Nanobody design against a Thermodesulfatator putative Se/S carrier protein

The target was a putative Se/S carrier protein-like domain-containing protein from Thermodesulfatator, possibly just one domain of it.

Target sequence: MKVILLFPSIHYVLKAEKILKKEGVNLDLVPVPKEISSDCGMALEIKKDDLPLALKTLASKNLKPSSCQEKTPQGYQEVIL

Starting nanobody, numbered sequentially along the chain: QVQLQESGGGLVQAGGSLRLSCVASGRTSDLDVTVWFRQAPGKERKFVAAIDGVETYYAESVKGRFTISRDNAKNTVHLQMNSLKPEDTAVYYCHSENEEYEEKYWGKGTQVTVSS

Backbone model:
């Protein structure tokens, strides 16, 4: 199971990527799906099981995703943070 | 309004090199970060490389082979692609964002084809 972490800009996505990689979180940089944003930016994809560690690690660096989305058969659904 | 245009794609043999350019026109002083994505036929778009100021980022599949750089004028970003492999075949897109105005821009893509 995978979740997508969204941020206000690519700058924050790239900053978050460096932070999480340093903690050993496996991640991918992916385009934001069109279903979520017509502007089509960049986001982080991680395993859902890693979400608590990812959020704690980002918070320690004063960084918070703007949303967290999971792909379901019905589309993308927000995961309550 | 900012317009992005990719160039430098083409047909090359495996082991060869290409240099892609992403040229911004219009209000170019507004661009903060530039990213290259690629999309192979029938696949999802994948991250390739990004440049944010002097910081560079690379997908593991291209690390050591590709180099992203910015022109001193800040209106052109280059992707130097060396040691090309057939699996690098894709349409390459540049994307840029302006954080201050929260504006996002895309190019139309340039085809890269690597033959074996």
């Amino acid at each position: 199971m995978k979740v997508i972490l969204l941020f206000p800009s690519i700058h924050y996505v790239l900053k978050a990527e460096k932070i999480l990689k340093k903690e050993g979180v496996n991640l991918d940089l992916v385009p934001v799906p069109k279903e979520i944003s017509s502007d089509c930016g960049m986001a982080l994809e991680i395993k859902k099981d890693d979400l608590p560690l990812a959020l704690k690690t980002l918070a320690s660096k004063n960084l918070k995703p703007s949303s967290c989305q999971e792909k379901t058969p019905q589309g993308y659904q927000e995961v309550i943070l | 309004q900012v317009q992005l245009q990719e160039s430098g794609g083409g047909l090359v043999q495996a082991g060869g090199s290409l240099r892609l350019s992403c040229v911004a026109s219009g209000r170019t002083s507004d661009l903060d970060v530039t990213v290259w994505f690629r999309q192979a036929p029938g696949k999802e778009r994948k991250f390739v490389a990004a440049i944010d100021g002097v910081e560079t980022y690379y997908a593991e599949s291209v690390k050591g082979r590709f180099t992203i750089s910015r022109d001193n004028a800040k209106n052109t970003v280059h992707l130097q692609m060396n040691s090309l492999k057939p699996e690098d075949t894709a349409v390459y897109y540049c994307h840029s964002e302006n954080e201050e105005y929260e504006e996002k821009y895309w190019g139309k893509g340039t085809q890269v084809t690597v033959s074996s």

All structures, and all judgments of whether binding rose, fell or held, were computed rather than measured.

The first candidate made three replacements in the binder: D to S at position 52, Y to V at 57 and E to R at 97. In CDR2, D52 had hydrogen-bonded to target H11, and Y57 had rested on target L14 and K18. In CDR3, E97 had lain against target I10 and hydrogen-bonded to its backbone. Benchmarked against the starting design, the candidate ranked far lower for predicted binding. No reliable bound structure emerged, and with three contacts altered at once, none could be blamed alone.

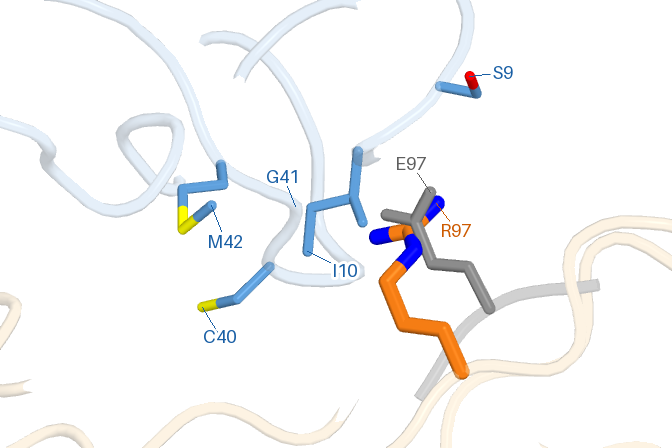
E to R at position 97 near target I10, C40 and M42, with the old side chain gray, the new one orange and target residues blue. Dashes in these pictures mark polar contacts in a single prediction; the text follows the consensus of the predictions, so the two can differ.

The next candidate changed V to P at position 33, a CDR1 residue in contact with target I10. This pushed predicted binding upward, and the candidate became the parent. Proline kept the I10 contact, while binder F37 reached target V30, D52 reached L14, and F47 left M42. Proline restricts the backbone, so it may have steadied the loop while still offering I10 a nonpolar surface.

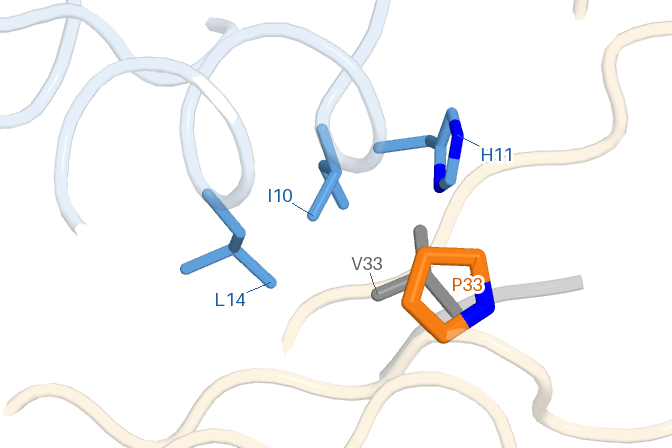
V to P at position 33, with target I10, H11 and L14.

A to F at position 50 was then combined with Y to L at 57. Both original CDR2 residues had touched L14 on the target's helix. The predicted effect on binding was strongly negative, and the model could not place the binder with confidence. Phenylalanine may have crowded a space that fitted alanine, although the loss of the ring at 57 could also have mattered.

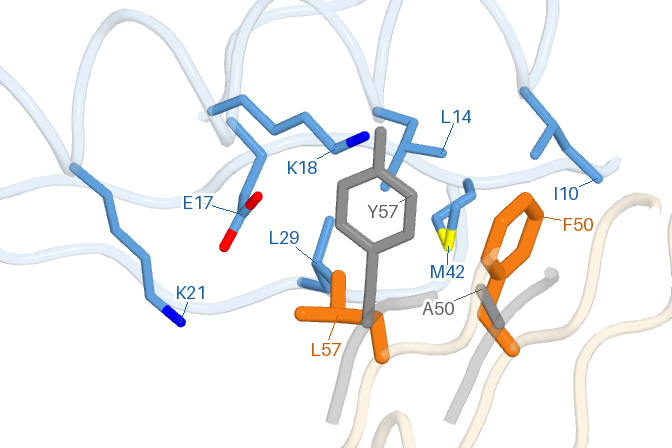
Y to L at position 57 and A to F at 50, with target residues including I10, L14 and K18.

Another candidate replaced S with L at position 96 in CDR3, where serine had only grazed target I10. Predicted affinity was compromised relative to the parent. Leucine found no lasting contact, and binder F37 and H95 lost their contacts with target V30 and I10, respectively. The larger side chain probably disturbed its neighbors without adding anything to the interface.

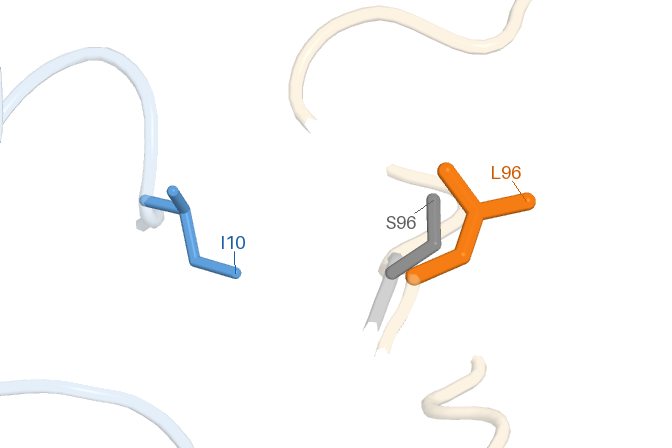
S to L at position 96, with target I10.

Y to W at position 57 came next, with E to Y at 97. Y57 had been resting on target L14, and E97 on I10, with a hydrogen bond to its backbone. The prediction was that the pair strengthened binding, and this candidate became the parent. W57 spread over target L14, E17 and K18, hydrogen-bonding to E17 and the L14 backbone. Y97 gave up the backbone bond but covered target S9, I10, D39 and C40. Binder H95 traded its I10 contact for a bond to the C40 backbone, and D52 left L14. Both rings covered more of the target, a plausible source of the gain, but their shares could not be separated.

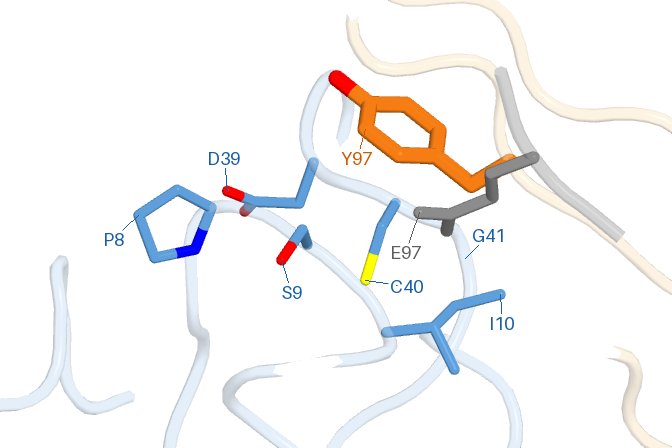
E to Y at position 97, with target residues including S9, I10, D39 and C40.

The following candidate changed E to M at position 55 and K to A at 104. E55 in CDR2 had been only marginally in contact with target K18, while K104 in CDR3 had lain against target C40. With the parent as reference, predicted affinity decreased sharply. M55 stayed marginal, A104 only skimmed target D39 and G41, and binder H95 exchanged its C40 backbone bond for contact with G41. Alanine was probably too short to cover this target loop, though removing the acid near K18 may have contributed.

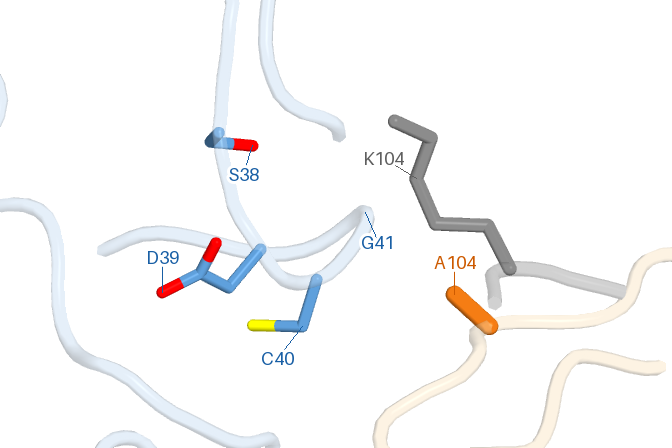
K to A at position 104, with target S38, D39, C40 and G41.

Three replacements followed: P to V at position 33, Y to R at 97 and K to S at 104. P33 had touched target I10, Y97 had covered S9, I10, D39 and C40, and K104 had touched C40. The candidate ranked below the parent for predicted binding. V33 contacted I10 and H11, R97 formed a salt bridge with D39, and S104 hydrogen-bonded to D39 and the C40 backbone. Binder V35 lost I10, and H95 lost its C40 bond. Exposed polar pairs compete with water, and these apparently did not repay the lost packing and the removal of proline.

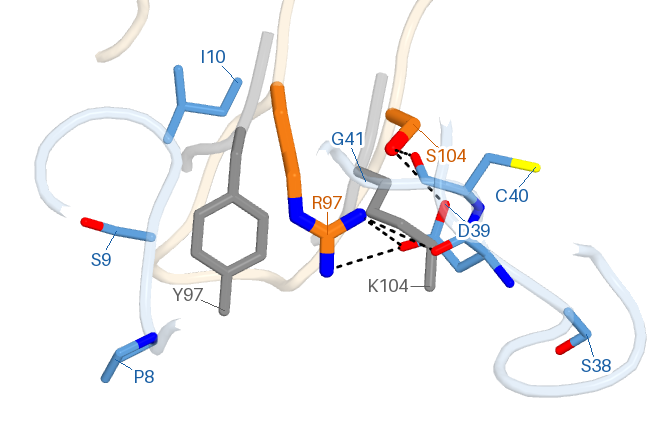
Y to R at position 97 and K to S at 104, with target residues including I10, D39 and C40.

The next candidate carried D to Q at position 52, W to N at 57 and K to Q at 104. The original residues had provided, respectively, the bond to target H11, broad coverage of L14, E17 and K18, and contact with C40. Together the replacements drove predicted binding far downward, leaving no dependable pose. Asparagine could hardly cover the helix as tryptophan had, but that was only one possible cause.

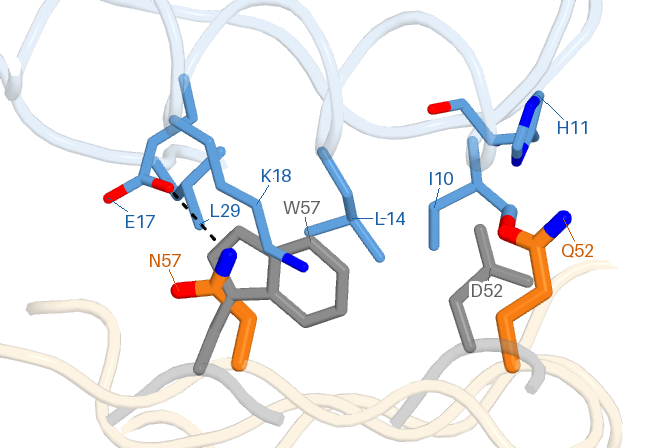
W to N at position 57 and D to Q at 52, with target residues including H11, L14, E17 and K18.

D to T at position 52 was then paired with Y to W at 97. D52 had bonded to target H11, and Y97 had spanned S9, I10, D39 and C40. The computed effect on binding was strongly negative. T52 still bonded to H11 and also lay against it, while W97 kept all of tyrosine's contacts except D39. Binder H95 lost its C40 bond, and F47 regained target M42. These modest shifts did not explain so large a drop.

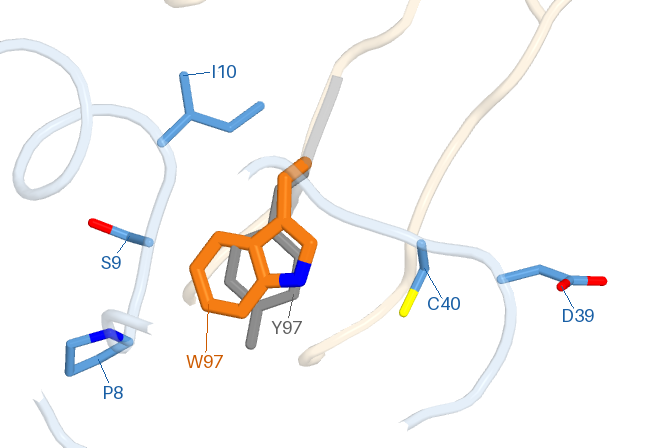
Y to W at position 97, with target P8, S9, I10, D39 and C40.

A single replacement, A to Y at position 50, altered a residue that sat against target L14. Predicted affinity was severely compromised, and no credible complex was obtained. Together with the earlier phenylalanine candidate, this suggested that there was no room for a ring between position 50 and the helix.

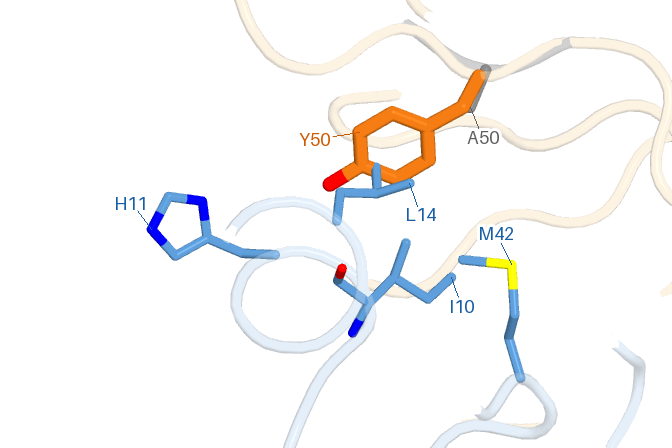
A to Y at position 50, laid onto the parent's pose, with target I10, H11, L14 and M42.

Another candidate changed D to R at position 52 and E to R at 55. These acids had bonded to target H11 and brushed target K18, respectively. The expectation from modelling was much weaker binding, with no well-defined pose. Two long, positive side chains near a histidine and a lysine probably brought both crowding and repulsion.

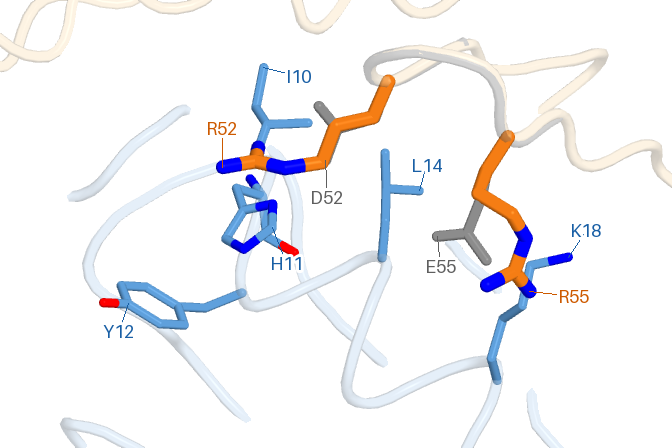
D to R at position 52 and E to R at 55, laid onto the parent's pose, with target residues including H11, L14 and K18.

The next replacements were all in CDR3: Y to E at position 97, E to A at 100 and K to F at 104. Y97 had covered target S9, I10, D39 and C40, E100 had made no persistent contact, and K104 had touched C40. Predicted affinity increased, and this candidate became the parent. F104 took over the four residues that tyrosine had covered. The restored E97 lay against S9 and I10 and hydrogen-bonded to the backbone of I10 and H11. A100 stayed clear of the target, and binder H95 exchanged its C40 bond for contacts with I10 and G41. Moving the ring to 104 seemingly allowed aromatic packing and backbone bonding together, although no replacement was tested alone.

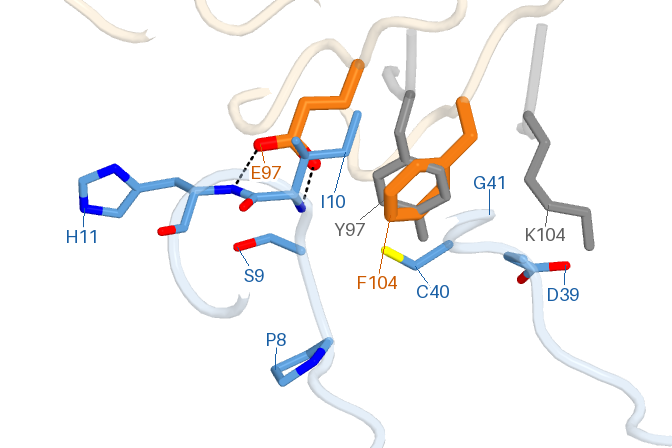
Y to E at position 97 and K to F at 104, with target residues including S9, I10, H11, D39 and C40.

E to D at position 97 then shortened the residue that touched target S9 and I10 and bonded to the I10 and H11 backbone. Against the parent, this candidate ranked lower for predicted binding. D97 retained only its interactions with I10, and binder P33 lost a contact with H11. The charge was unchanged, so reach was the likely issue. Backbone NH groups at the start of a helix suit a carboxylate, and glutamate apparently had the length to engage two.

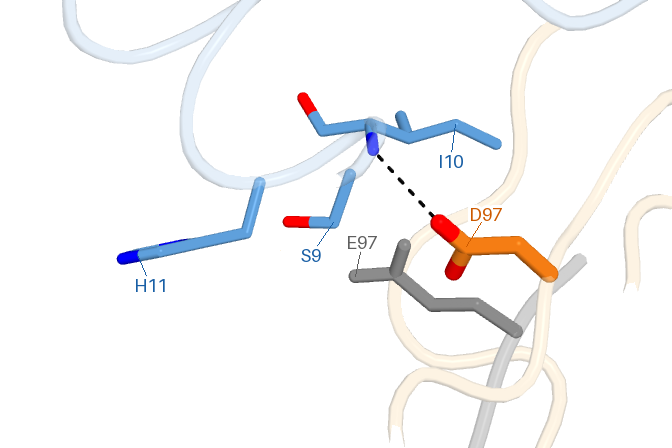
E to D at position 97, with target S9, I10 and H11.

The following candidate combined V to F at position 35, A to L at 50 and D to S at 52. V35 in CDR1 had contacted target I10 and M42, A50 had touched L14, and D52 had bonded to H11. Predicted binding fell steeply, and the binder found no convincing placement. Enlarging two small interface residues probably overfilled the space, though the loss of D52 was also a possible cause.

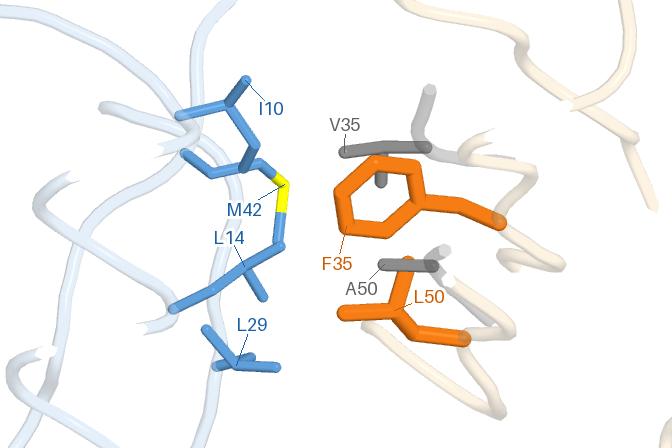
V to F at position 35 and A to L at 50, with target I10, L14, L29 and M42.

E to Y at position 55 replaced a residue that had only brushed target K18. The predicted effect on binding was roughly neutral, and the parent was retained. Y55 lay against K18, but binder T56 lost its backbone hydrogen bond to that lysine, so the two changes may have cancelled. The acid at 55 appeared dispensable, which pointed toward position 104 in the earlier methionine and alanine candidate.

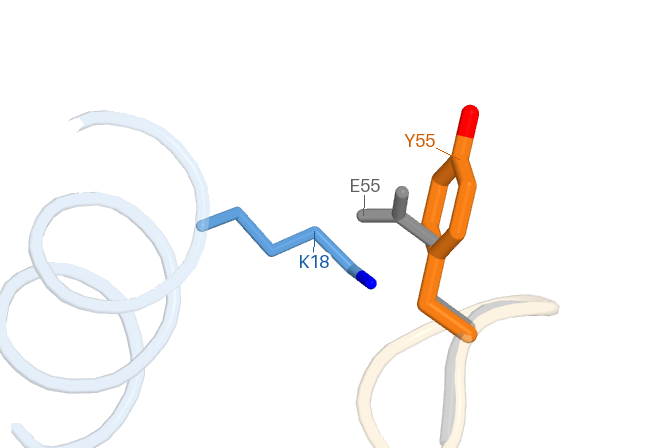
E to Y at position 55, with target K18.

Another candidate made D to M at position 52, S to T at 96 and F to L at 104. D52 had bonded to target H11, S96 had grazed I10, and F104 had covered S9, I10, D39 and C40. Predicted affinity was compromised. M52 touched H11 and L14 without a hydrogen bond, T96 remained peripheral, and L104 reached only I10 and G41. New contacts elsewhere, including binder W106 with the target D39 backbone, apparently did not make up for the missing ring and the lost H11 bond.

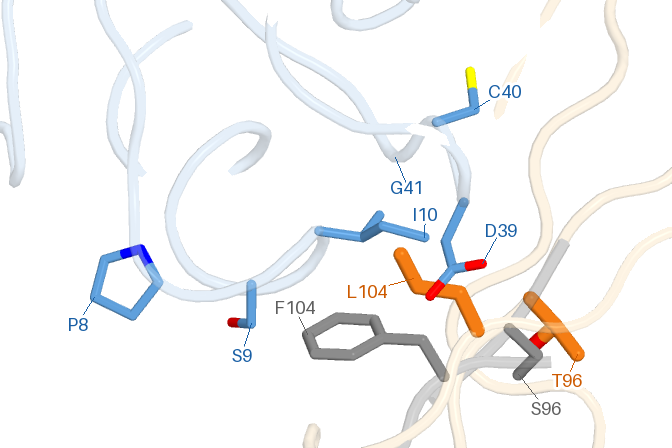
F to L at position 104 and S to T at 96, with target residues including S9, I10, D39, C40 and G41.

P to D at position 33 changed a residue that had rested on target I10 and H11. The prediction was that it greatly weakened binding. D33 touched and hydrogen-bonded to H11 but abandoned I10, while binder F104 lost target S9 and C40. Since valine and proline had both contacted I10, a charge beside this nonpolar residue was the likely problem.

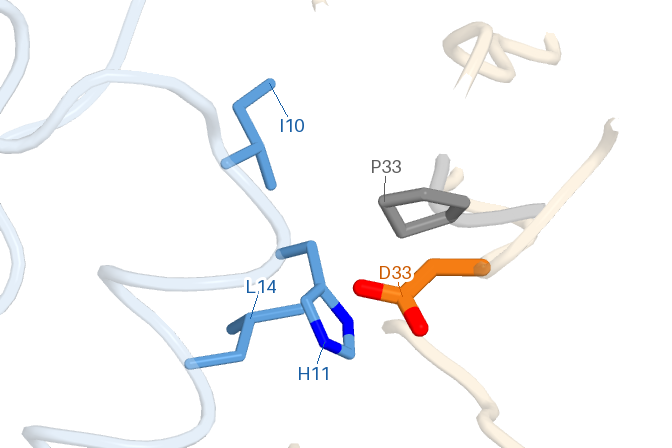
P to D at position 33, with target I10, H11 and L14.

The best design was the candidate that introduced F104. It differed from the start by V to P at 33, Y to W at 57, E to A at 100 and K to F at 104. Its predicted binding was far better than the starting design's, and its interface was modelled with confidence.

Final sequence: QVQLQESGGGLVQAGGSLRLSCVASGRTSDLDPTVWFRQAPGKERKFVAAIDGVETWYAESVKGRFTISRDNAKNTVHLQMNSLKPEDTAVYYCHSENEAYEEFYWGKGTQVTVSS

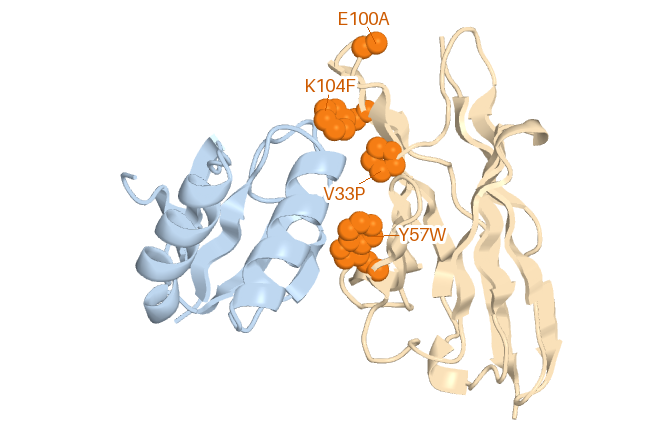
The final complex, with the target pale blue, the binder pale orange and side chains that differ from the start as orange spheres.

The predictions favored a binder that surrounded target I10 with compact nonpolar residues, P33 and V35, alongside H95. Along the target helix they favored a small A50 against L14, D52 bonded to H11, and a broad W57 across L14, E17 and K18. In CDR3 they favored the longer acid, E97, at the I10 and H11 backbone, with an aromatic F104 over S9, I10, D39 and C40. Framework F37, R45 and F47 covered target L29, P31 and M42 between them but were never varied. Position 55 tolerated tyrosine, and the value of A100 was unresolved.

Single replacements argued against a ring at 50, aspartate at 33 or 97, and leucine at 96. Every candidate that replaced D52, or put a smaller residue at 57 or 104, was also predicted to bind worse, though always with other changes present. Overall, the predictions favored keeping the close-fitting positions small and placing rings at 57 and 104, where they could spread over the target.